Engineer: The site poses a mixed problem. Part of it is a helix with a greasy face, which wants close, shape-matched packing. Beside it run strands whose backbone offers hydrogen bonds, and loops that bring in acidic residues and a lysine. A binder has to suit all three at once. The target is the crossover junction endodeoxyribonuclease RuvC from Candidatus Magasanikbacteria, possibly a single domain of it, and the binder is a nanobody. The sequences are these.

Target, RuvC: MVILGIDPGFGRIGWGIIEGSGNDWAYVAHGCIETSAAHELSRRLFDLSEALDSIIDMYHPDLAAIESLFFNKNVTTGIQVAHARGVILLSCFKRKIEIVERTPSQVKQAVVGHGAATKDQIQKMIGLHLHLKTPITQDDAADAIAIALSAR

Starting nanobody: QVQLVETGGGLVQAGGSLRLSCVASGGDFILHAVGWFRQAPGKERDFVAGIGRSGSRTYYQDSVKGRFTISRDNAKNTVYLQMNSLKPEDTAVYYCKASVTSRDDVGESYFVWGRGTLVTVSS

Predicted complex (target, then binder):
């Protein structure tokens, strides 16, 4: 099974791919989608959609895991993230990719074993779950991989 | 900087076969997933076939399933598309696209396109 994890943002969206079954999972890839602040909202959302379609075309995920919105975030930032989430959900639906949503606590619980895990704990546990020799140090990427792991 | 070069395109009669190659070169890199795409005149670039890093997972557009076979030789950083039972509607410029990282397997991936190779299938 191939799982695409998505750490939603607006100008910068982390993504990660894992592959496996049962208790045997491997890292495949990660990256970030960046859109230009010089472009209008509609163009940025189009660019996001195109970038996401490229990832789906290259990795053919069976499942997409996306993190739920944070209610405590800045309202302006939250609205922009909601726009991006709408595009992501629509793109996955059009491509017949099953979507699961996870809260930050659910992600932390699944990866580390408790809902209050620190970033360092998450990064260490990703390495253990996926047998990595070198930790993933980019925050967006690590978060996206953790989200994917939470949907195993 | 990583470059992809497609070869093997040409003119072929319907029912014929061609084998495309996509060779990656340029510095230290790891070649991850690779896909073949095609663009017919006046149309958008469409997915044709894809292959995972190990070569064990392959994907095909429905219209080419059973006729086209994607494969790879990781020692040569090369991906192949064997195209059999070609039809006039297969006429297009064929491009390879790759997901690449630096020497570190856990580095951020980026996508690279080849320049394309023309395939013409005459009726």
């Amino acid at each position: 099974m191939v799982i695409l994890g998505i750490d939603p943002g607006f100008g910068r969206i982390g993504w990660g791919i894992i592959e496996g079954s049962g208790n045997d999972w491997a890292y495949v890839a990660h990256g970030c989608i960046e859109t230009s602040a010089a472009h209008e909202l509609s163009r940025r959302l189009f660019d996001l959609s195109e970038a996401l379609d490229s990832i789906i075309d290259m990795y053919h995920p069976d499942l997409a895991a996306i993190e739920s919105l944070f209610f405590n975030k800045n309202v302006t930032t939250g609205i922009q993230v909601a726009h991006a989430r709408g595009v992501i959900l629509l793109s996955c639906f059009k491509r017949k990719i099953e979507i699961v949503e996870r809260t930050p606590s659910q992600v932390k619980q699944a990866v580390v074993g408790h809902g209050a895990a620190t970033k360092d704990q998450i990064q260490k546990m990703i390495g253990l779950h996926l047998h990595l020799k070198t930790p993933i140090t980019q925050d967006d990427a690590a978060d996206a991989i953790a989200i994917a792991l939470s949907a195993r | 900087q990583v470059q992809l070069v497609e070869t093997g395109g040409g003119l072929v009669q319907a029912g014929g076969s061609l084998r495309l190659s996509c060779v990656a070169s340029g510095g230290d890199f790891i070649l991850h997933a690779v896909g073949w795409f095609r663009q017919a005149p006046g149309k958008e670039r469409d997915f044709v076939a894809g292959i995972g890093r190990s070569g064990s997972r392959t994907y095909y557009q429905d219209s080419v399933k059973g006729r086209f076979t994607i494969s790879r030789d990781n020692a040569k950083n090369t991906v192949y598309l064997q195209m059999n039972s070609l039809k006039p509607e297969d006429t297009a410029v064929y491009y390879c696209k790759a997901s690449v990282t630096s020497r570190d397997d856990v580095g951020e991936s980026y996508f690279v396109w080849g320049r394309g190779t023309l395939v013409t299938v005459s009726s």

Analyst: RuvC enzymes cut the four-way DNA junctions formed during recombination. Every structure and effect discussed here is a structural model's computed prediction, plausible but not tested in the laboratory. Residues are numbered sequentially along each chain. The starting nanobody is the first baseline, and a mutation is carried forward only if it is predicted to improve on the baseline of the moment.

Engineer: Begin with p.Lys97Leu in CDR3. The binder's Lys97 hydrogen-bonds to the target's Ser54 and packs against its Met58. Compared with the baseline, does this candidate improve binding?

Analyst: No, binding is predicted to decline greatly, and the baseline stays. The model finds no dependable placement for the candidate, so Leu97 has no contacts to report. Leucine can still be greasy next to Met58, but it has no polar group for Ser54, which is a likely reason for the loss.

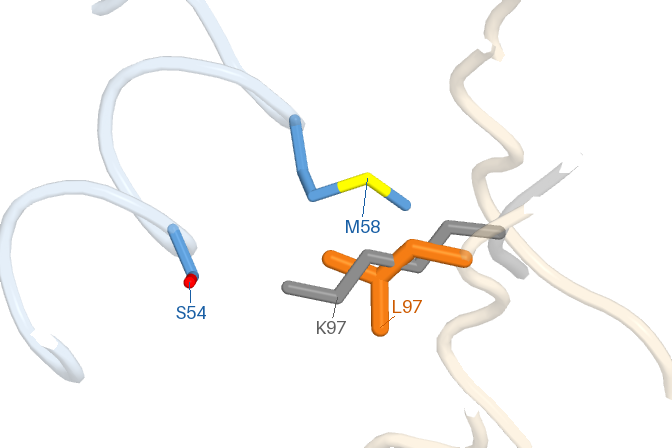
p.Lys97Leu up close, with the old side chain in gray, the new one in orange and the target's Ser54 and Met58 in blue. Dashes in these pictures mark polar contacts in a single prediction; the text follows the consensus of the predictions, so the two can differ.

Engineer: The same lysine, with the same contacts to Ser54 and Met58, could become a large aromatic: p.Lys97Trp. Would that disrupt binding?

Analyst: Yes, severe disruption is predicted, and the baseline is unchanged. Again the complex has no reliable modelled arrangement. Like leucine, tryptophan removes the lysine's positive charge, and it adds a good deal of bulk. Either could be responsible.

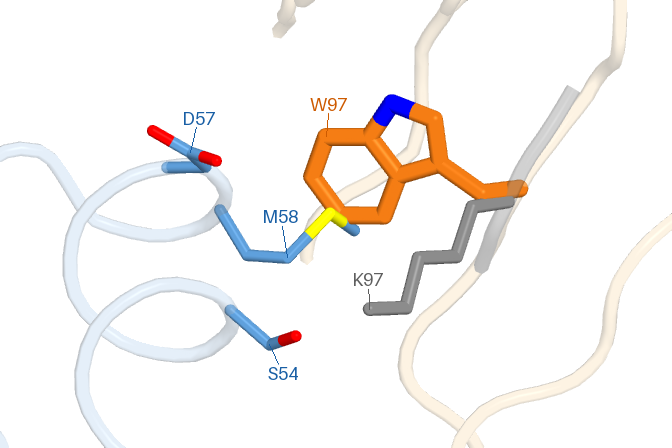
p.Lys97Trp laid onto the earlier design's pose, near the target's Ser54, Asp57 and Met58.

Engineer: Further along CDR3, Gly107 has only slight contact with the target's Tyr27 and His30. Should p.Gly107Asp be avoided?

Analyst: Yes, a large drop in binding is predicted, so the baseline holds. The model cannot settle on a binding arrangement with Asp107. Glycine has no side chain, so the mutation brings both new bulk and a negative charge to a tight spot. That probably explains the result, though the two effects can't be separated here.

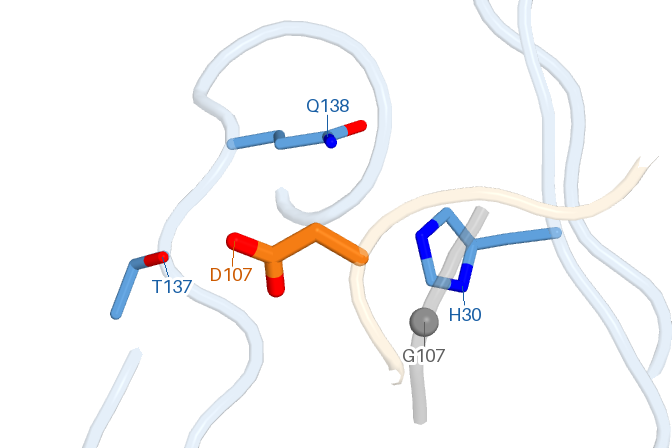
p.Gly107Asp laid onto the earlier design's pose, near the target's His30, Thr137 and Gln138.

Engineer: Next is p.Gly35Phe in CDR1. The binder's Gly35 just grazes the target's Met58, and phenylalanine would be a greasy partner for a methionine. Is binding better than the baseline's?

Analyst: No, it is predicted to be far weaker, and the baseline remains. No trustworthy pose emerges. The polarity suits Met58, so size is the likelier problem: a full aromatic ring replaces a residue with no side chain.

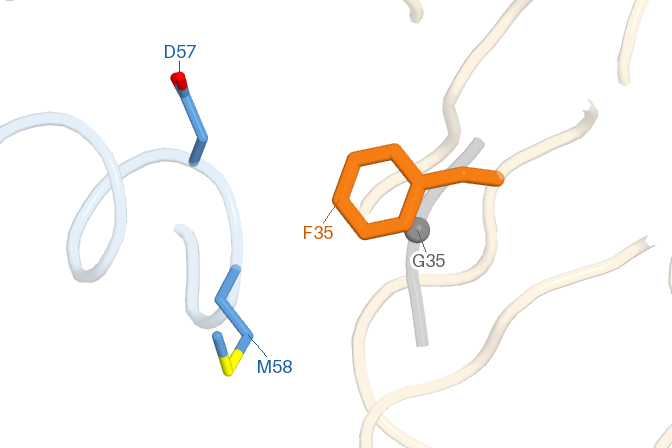
A close view of p.Gly35Phe beside the target's Asp57 and Met58.

Engineer: Now a reversal of charge in CDR3, p.Glu108Arg. Glu108 packs against the target's Gly31 and hydrogen-bonds to its Gln138. Would the mutation disrupt binding?

Analyst: Yes, strongly, according to the prediction, and the baseline stays. The position of the bound candidate is left uncertain, so any new partners of Arg108 are unknown. A longer, positively charged side chain probably doesn't suit a place that held a shorter, negative one.

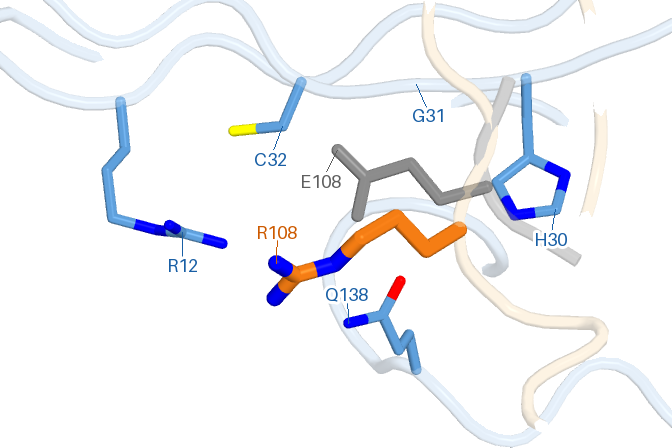
A close view of p.Glu108Arg with the target's Arg12, His30, Gly31, Cys32 and Gln138.

Engineer: Phe111, near the end of CDR3, packs on four residues of the target's helix: Ser54, Ile55, Met58 and Tyr59. Should p.Phe111Leu be avoided?

Analyst: Yes, binding is expected to fall sharply, and the baseline is kept. The model loses confidence in how the two proteins meet. Leucine is still greasy, so the missing aromatic ring, with its broad flat surface, is the more likely cause.

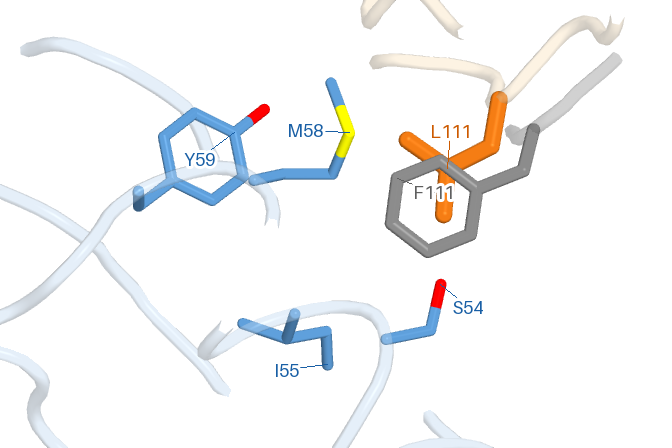
p.Phe111Leu close up, with the target's Ser54, Ile55, Met58 and Tyr59.

Engineer: Both chains have a Tyr59. The binder's, in CDR2, packs on the target's His60. With p.Tyr59Thr in the binder, is binding improved over the baseline?

Analyst: No, it is predicted to decline, clearly but less drastically than in the candidates so far. The baseline stays. The contacts of Thr59 can't be read, because the pose is unreliable. Threonine is small and has no ring to lay against His60, which may be the reason.

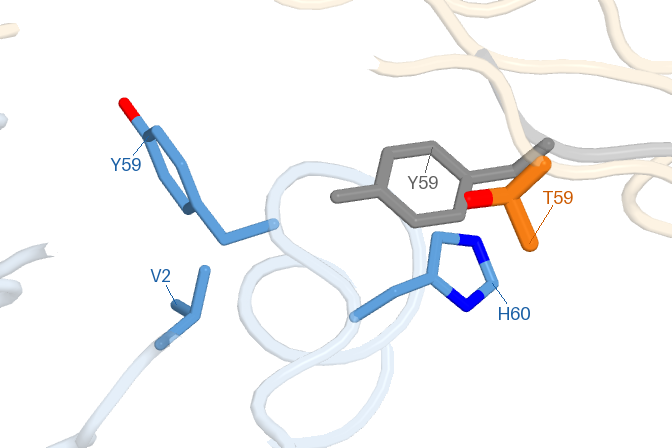
The binder's p.Tyr59Thr close up, with the target's Val2, Tyr59 and His60.

Engineer: Back to Phe111 and its packing on Ser54, Ile55, Met58 and Tyr59 of the target. Would a branched greasy residue, p.Phe111Ile, disrupt binding?

Analyst: Yes, the predicted disruption is large, and the baseline is unchanged. Here too the modelled complex is not dependable. Isoleucine and leucine are both greasy without being aromatic, and both fare badly, which fits the idea that the ring itself matters.

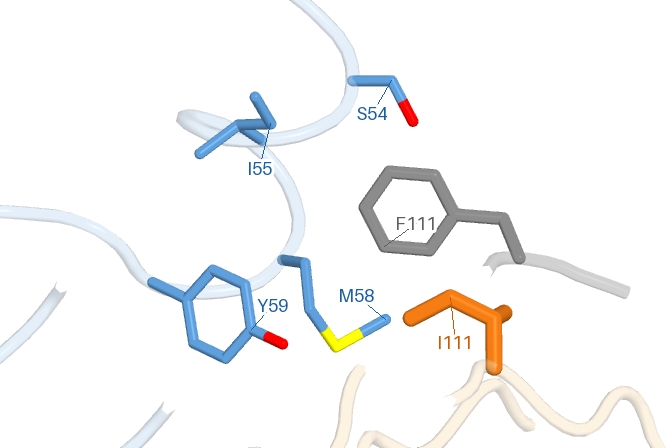
p.Phe111Ile in close-up, alongside the target's Ser54, Ile55, Met58 and Tyr59.

Engineer: In CDR1, Ala33 packs on the target's Met58 and Tyr59. Should p.Ala33Ile, which is greasier and larger, be avoided?

Analyst: Yes, a steep loss of binding is predicted, and the baseline holds. No firm pose is available for Ile33. The mutation keeps the greasy character and changes mainly the size, so crowding against the helix is a reasonable inference.

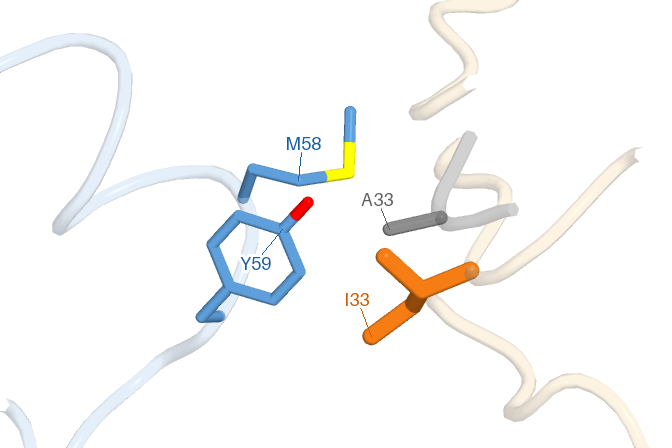
A close view of p.Ala33Ile and the target's Met58 and Tyr59.

Engineer: Thr101 in CDR3 has no steady contact with the target. Does p.Thr101Arg improve binding over the baseline?

Analyst: Yes, binding is predicted to improve, and p.Thr101Arg is carried forward into a new baseline. The side chain of Arg101 hydrogen-bonds to the backbone of the target's Val28, and the backbone of Gly107 now bonds to Tyr27. In exchange, His32 loses its bond to the Val28 backbone and Glu108 loses its bond to Gln138. Arginine's long, polar side chain probably helps by reaching a partner that threonine did not.

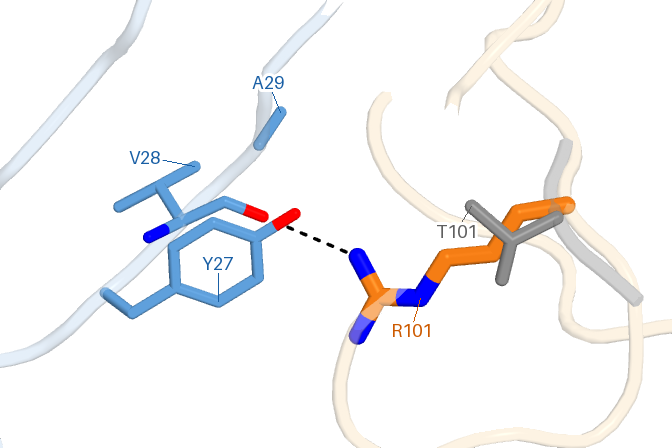
p.Thr101Arg in close-up, with the target's Tyr27, Val28 and Ala29.

Engineer: In this baseline, the binder's Val106 in CDR3 packs on the target's Tyr27 and Leu132. Would p.Val106Thr disrupt binding?

Analyst: Yes, a clear loss is predicted, so the baseline with Arg101 stays. Thr106 makes only faint contact with His30. Elsewhere, His32 regains its bond to the Val28 backbone, Arg57 forms a salt bridge with Asp62 and Glu108 packs on Gln138, but Arg101 loses its bond to Val28. Threonine is close to valine in size but more polar, so it likely suits the greasy contact less well.

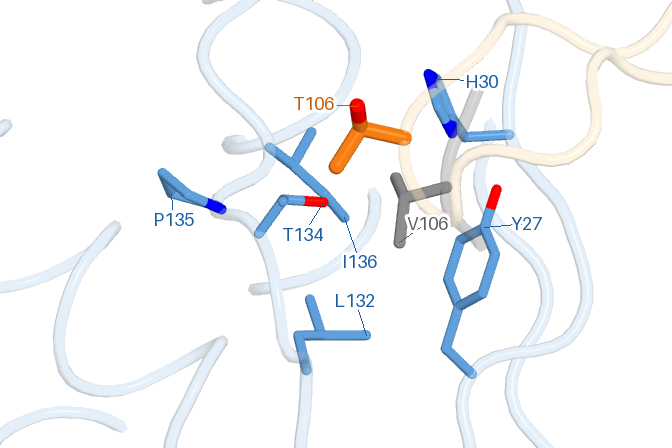
p.Val106Thr close up, near the target's Tyr27, His30, Leu132, Thr134, Pro135 and Ile136.

Engineer: The binder's Tyr59 still packs on the target's His60. Methionine is long and greasy but not aromatic. Should p.Tyr59Met be avoided?

Analyst: Yes, binding is predicted to drop plainly, and the baseline is kept. Met59 still packs on His60. The neighboring Arg57 gives up its packing and salt bridge with Glu19, turning to Asp62 and the backbone of His60, while Asp105 packs on Lys133. These contacts don't clearly explain the decline, though the lost aromatic ring may contribute.

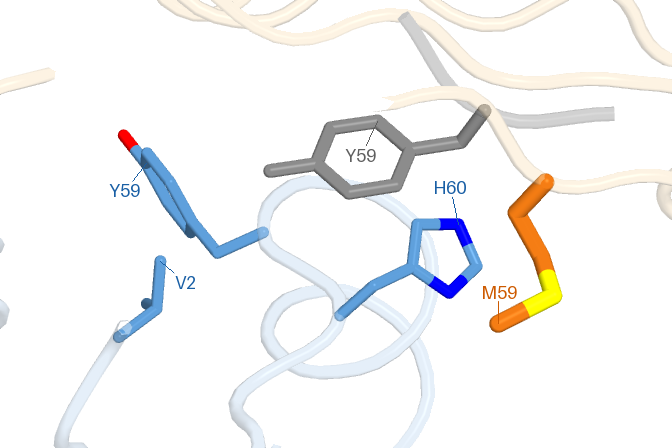
The binder's p.Tyr59Met in close view, with the target's Val2, Tyr59 and His60.

Engineer: The same tyrosine, packed on His60, could become a shorter greasy residue: p.Tyr59Leu. Is that better than the baseline?

Analyst: No, binding is predicted to be much weaker, and the baseline stands. Unlike the methionine candidate, this one has no well-defined pose. Leucine is non-aromatic and also shorter than methionine, which might make it a poorer match for His60.

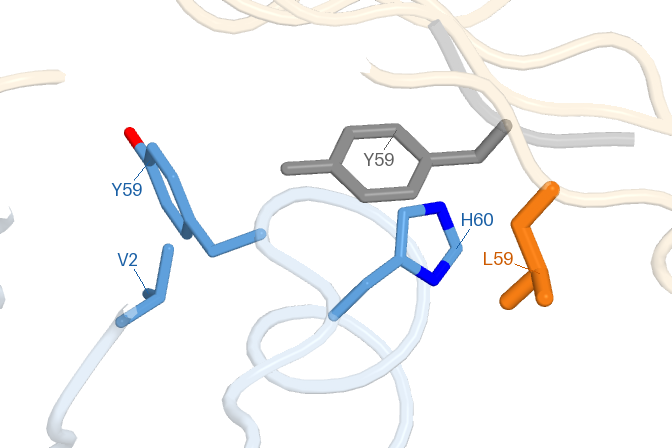
A close view of the binder's p.Tyr59Leu near the target's Val2, Tyr59 and His60.

Engineer: p.Tyr59Thr was considered in the starting nanobody. The baseline now has Arg101, and Tyr59 still packs on His60. Would the mutation disrupt binding in this setting?

Analyst: Yes, and the predicted harm is large this time, where it was more moderate before. The baseline doesn't change. Thr59 does pack on His60, and Arg57 bonds to the His60 backbone and forms a salt bridge with Asp62. However, Arg57 no longer packs on Glu19, and Arg101 loses its bond to the Val28 backbone. The small, ringless side chain is again the likely weakness.

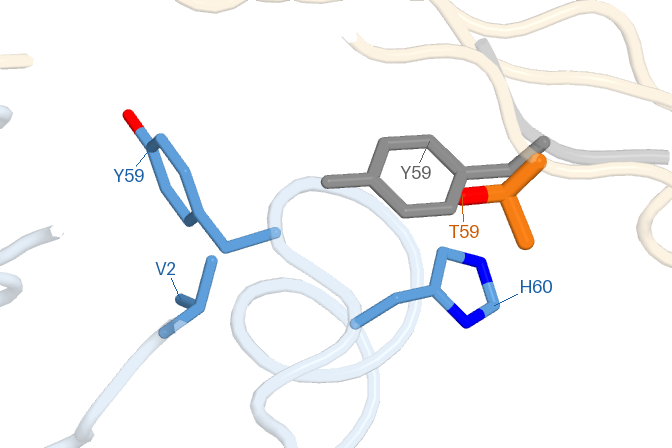
p.Tyr59Thr in the binder, close up, with the target's Val2, Tyr59 and His60.

Engineer: Val106 packs on Tyr27 and Leu132, and its polar replacement has been covered. Should a larger greasy one, p.Val106Phe, be avoided?

Analyst: Yes, a large fall in binding is predicted, and the baseline remains. Phe106 packs on Leu132, Thr134 and Ile136, and its backbone bonds to His30. Arg57 also gains a salt bridge with Asp62, but Gly107 loses its backbone bond to Tyr27. More packing does not bring better predicted binding here. The ring is probably too large for this place.

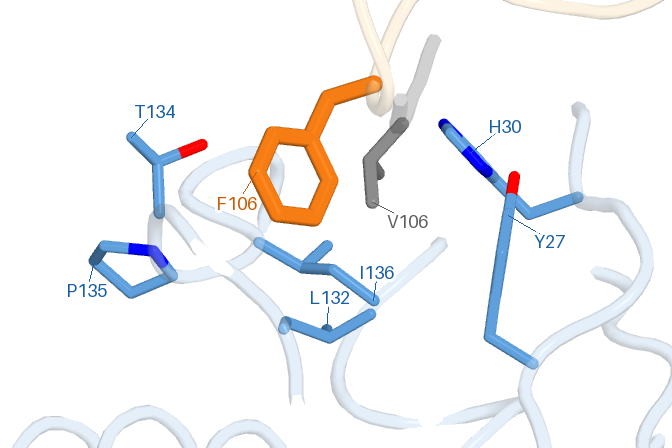
p.Val106Phe in close-up, with the target's Tyr27, His30, Leu132, Thr134, Pro135 and Ile136.

Engineer: Gly107 now bonds to Tyr27 through its backbone. Does p.Gly107Thr, an uncharged change, improve binding over the baseline?

Analyst: No, a severe decline is predicted, and the baseline is retained. Thr107 only brushes His30, and the backbone bond to Tyr27 is gone. So are Arg101's bond to Val28, Arg57's packing on Glu19 and Val106's packing on Tyr27. The gains are His32 packing on Val28, Val106 packing on Thr134 and a salt bridge from Arg57 to Asp62. Since threonine carries no charge, the added side chain alone may be enough to cause trouble.

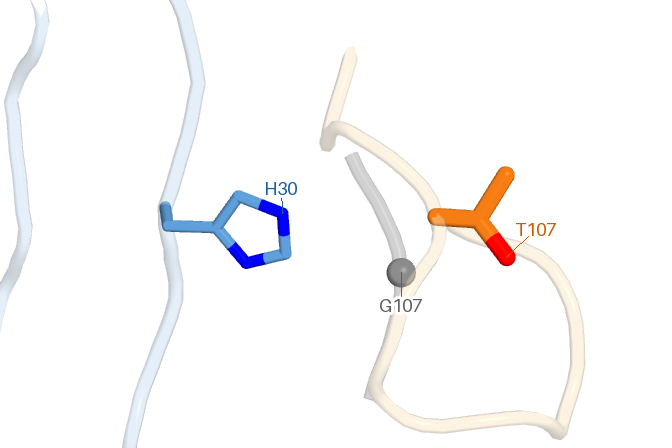
p.Gly107Thr seen close up beside the target's His30.

Engineer: In CDR1, His32 now has only marginal contact with the target's Val28. Would p.His32Asn disrupt binding?

Analyst: No, it is predicted to enhance binding, and p.His32Asn joins p.Thr101Arg in the new baseline. The side chain of Asn32 hydrogen-bonds to the backbone of Val28. Asparagine's compact, polar amide is probably a good match for that exposed backbone.

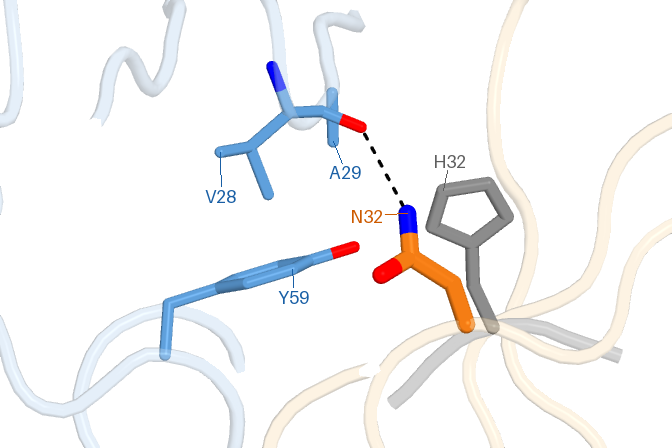
A close view of p.His32Asn with the target's Val28, Ala29 and Tyr59.

Engineer: With both mutations in place, the binder's Tyr59 still packs on His60. Should p.Tyr59Asp be avoided?

Analyst: Yes, a large drop is predicted, and the baseline stays as it is. The model offers no convincing pose for Asp59. The mutation replaces a broad aromatic with a short, negatively charged side chain, which is a likely reason for the loss.

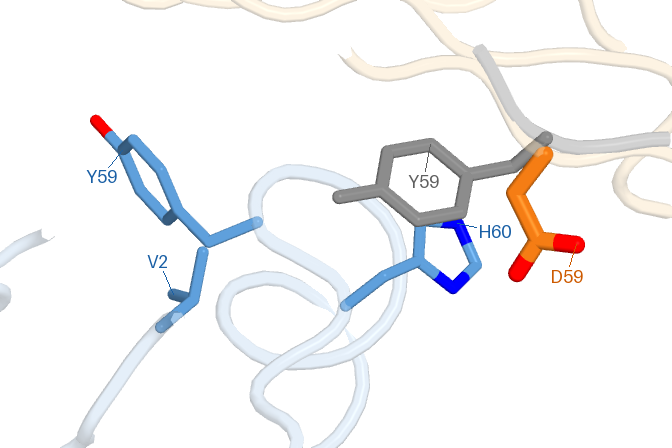
The binder's p.Tyr59Asp close up, with the target's Val2, Tyr59 and His60.

Engineer: Which design comes out best overall, and how does it compare with the starting nanobody?

Analyst: It is the one with p.His32Asn + p.Thr101Arg, predicted to bind far better than the start. Each mutation gave a predicted gain when it was added, and the model is confident of the final interface.

Final nanobody: QVQLVETGGGLVQAGGSLRLSCVASGGDFILNAVGWFRQAPGKERDFVAGIGRSGSRTYYQDSVKGRFTISRDNAKNTVYLQMNSLKPEDTAVYYCKASVRSRDDVGESYFVWGRGTLVTVSS

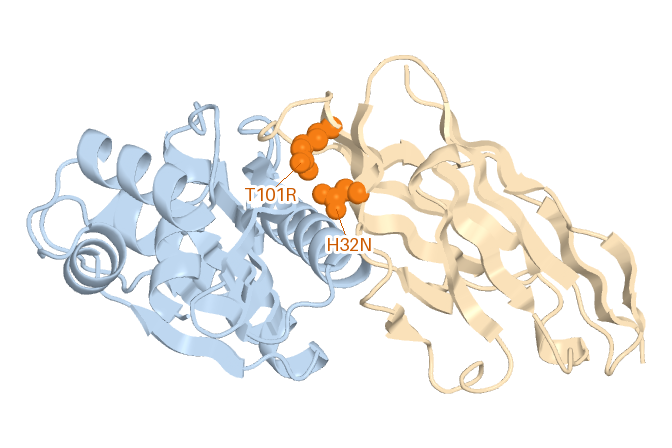
The whole final complex, with the target in pale blue, the binder in pale orange and the side chains that differ from the start as orange spheres.

Engineer: What, then, does this target want from a binder?

Analyst: Against the helix, the predictions favor an aromatic phenylalanine at 111, since leucine and isoleucine both fare much worse. They favor small residues at 33 and 35, where the one larger replacement tried at each is strongly disfavored. At 97 they favor lysine, which reaches Ser54 and Met58. Neither a greasy leucine nor a bulky tryptophan replaces it.

Along the strands, the predictions favor polar side chains that can reach the backbone of Val28: arginine at 101 and asparagine at 32. Glycine is favored at 107, where both aspartate and threonine cost a great deal. Position 108 favors glutamate over arginine, though its bond to Gln138 seems dispensable, because that bond is lost in the improved Arg101 design.

Near the loops, position 106 favors a mid-sized greasy valine, as threonine is predicted to be worse and phenylalanine much worse. Position 59 favors tyrosine against His60. Methionine, leucine, threonine and aspartate all lose ground, and keeping contact with His60 is not enough by itself. Arg57 sits among acids, with a salt bridge to Glu19 in the final design, and Asp105 meets Lys133. Those charge pairings look sensible, but no mutation tested them.

What the predictions advise against is bulk in the tight spots, loss of the aromatic rings at 59 and 111, and judging a candidate by its number of contacts alone.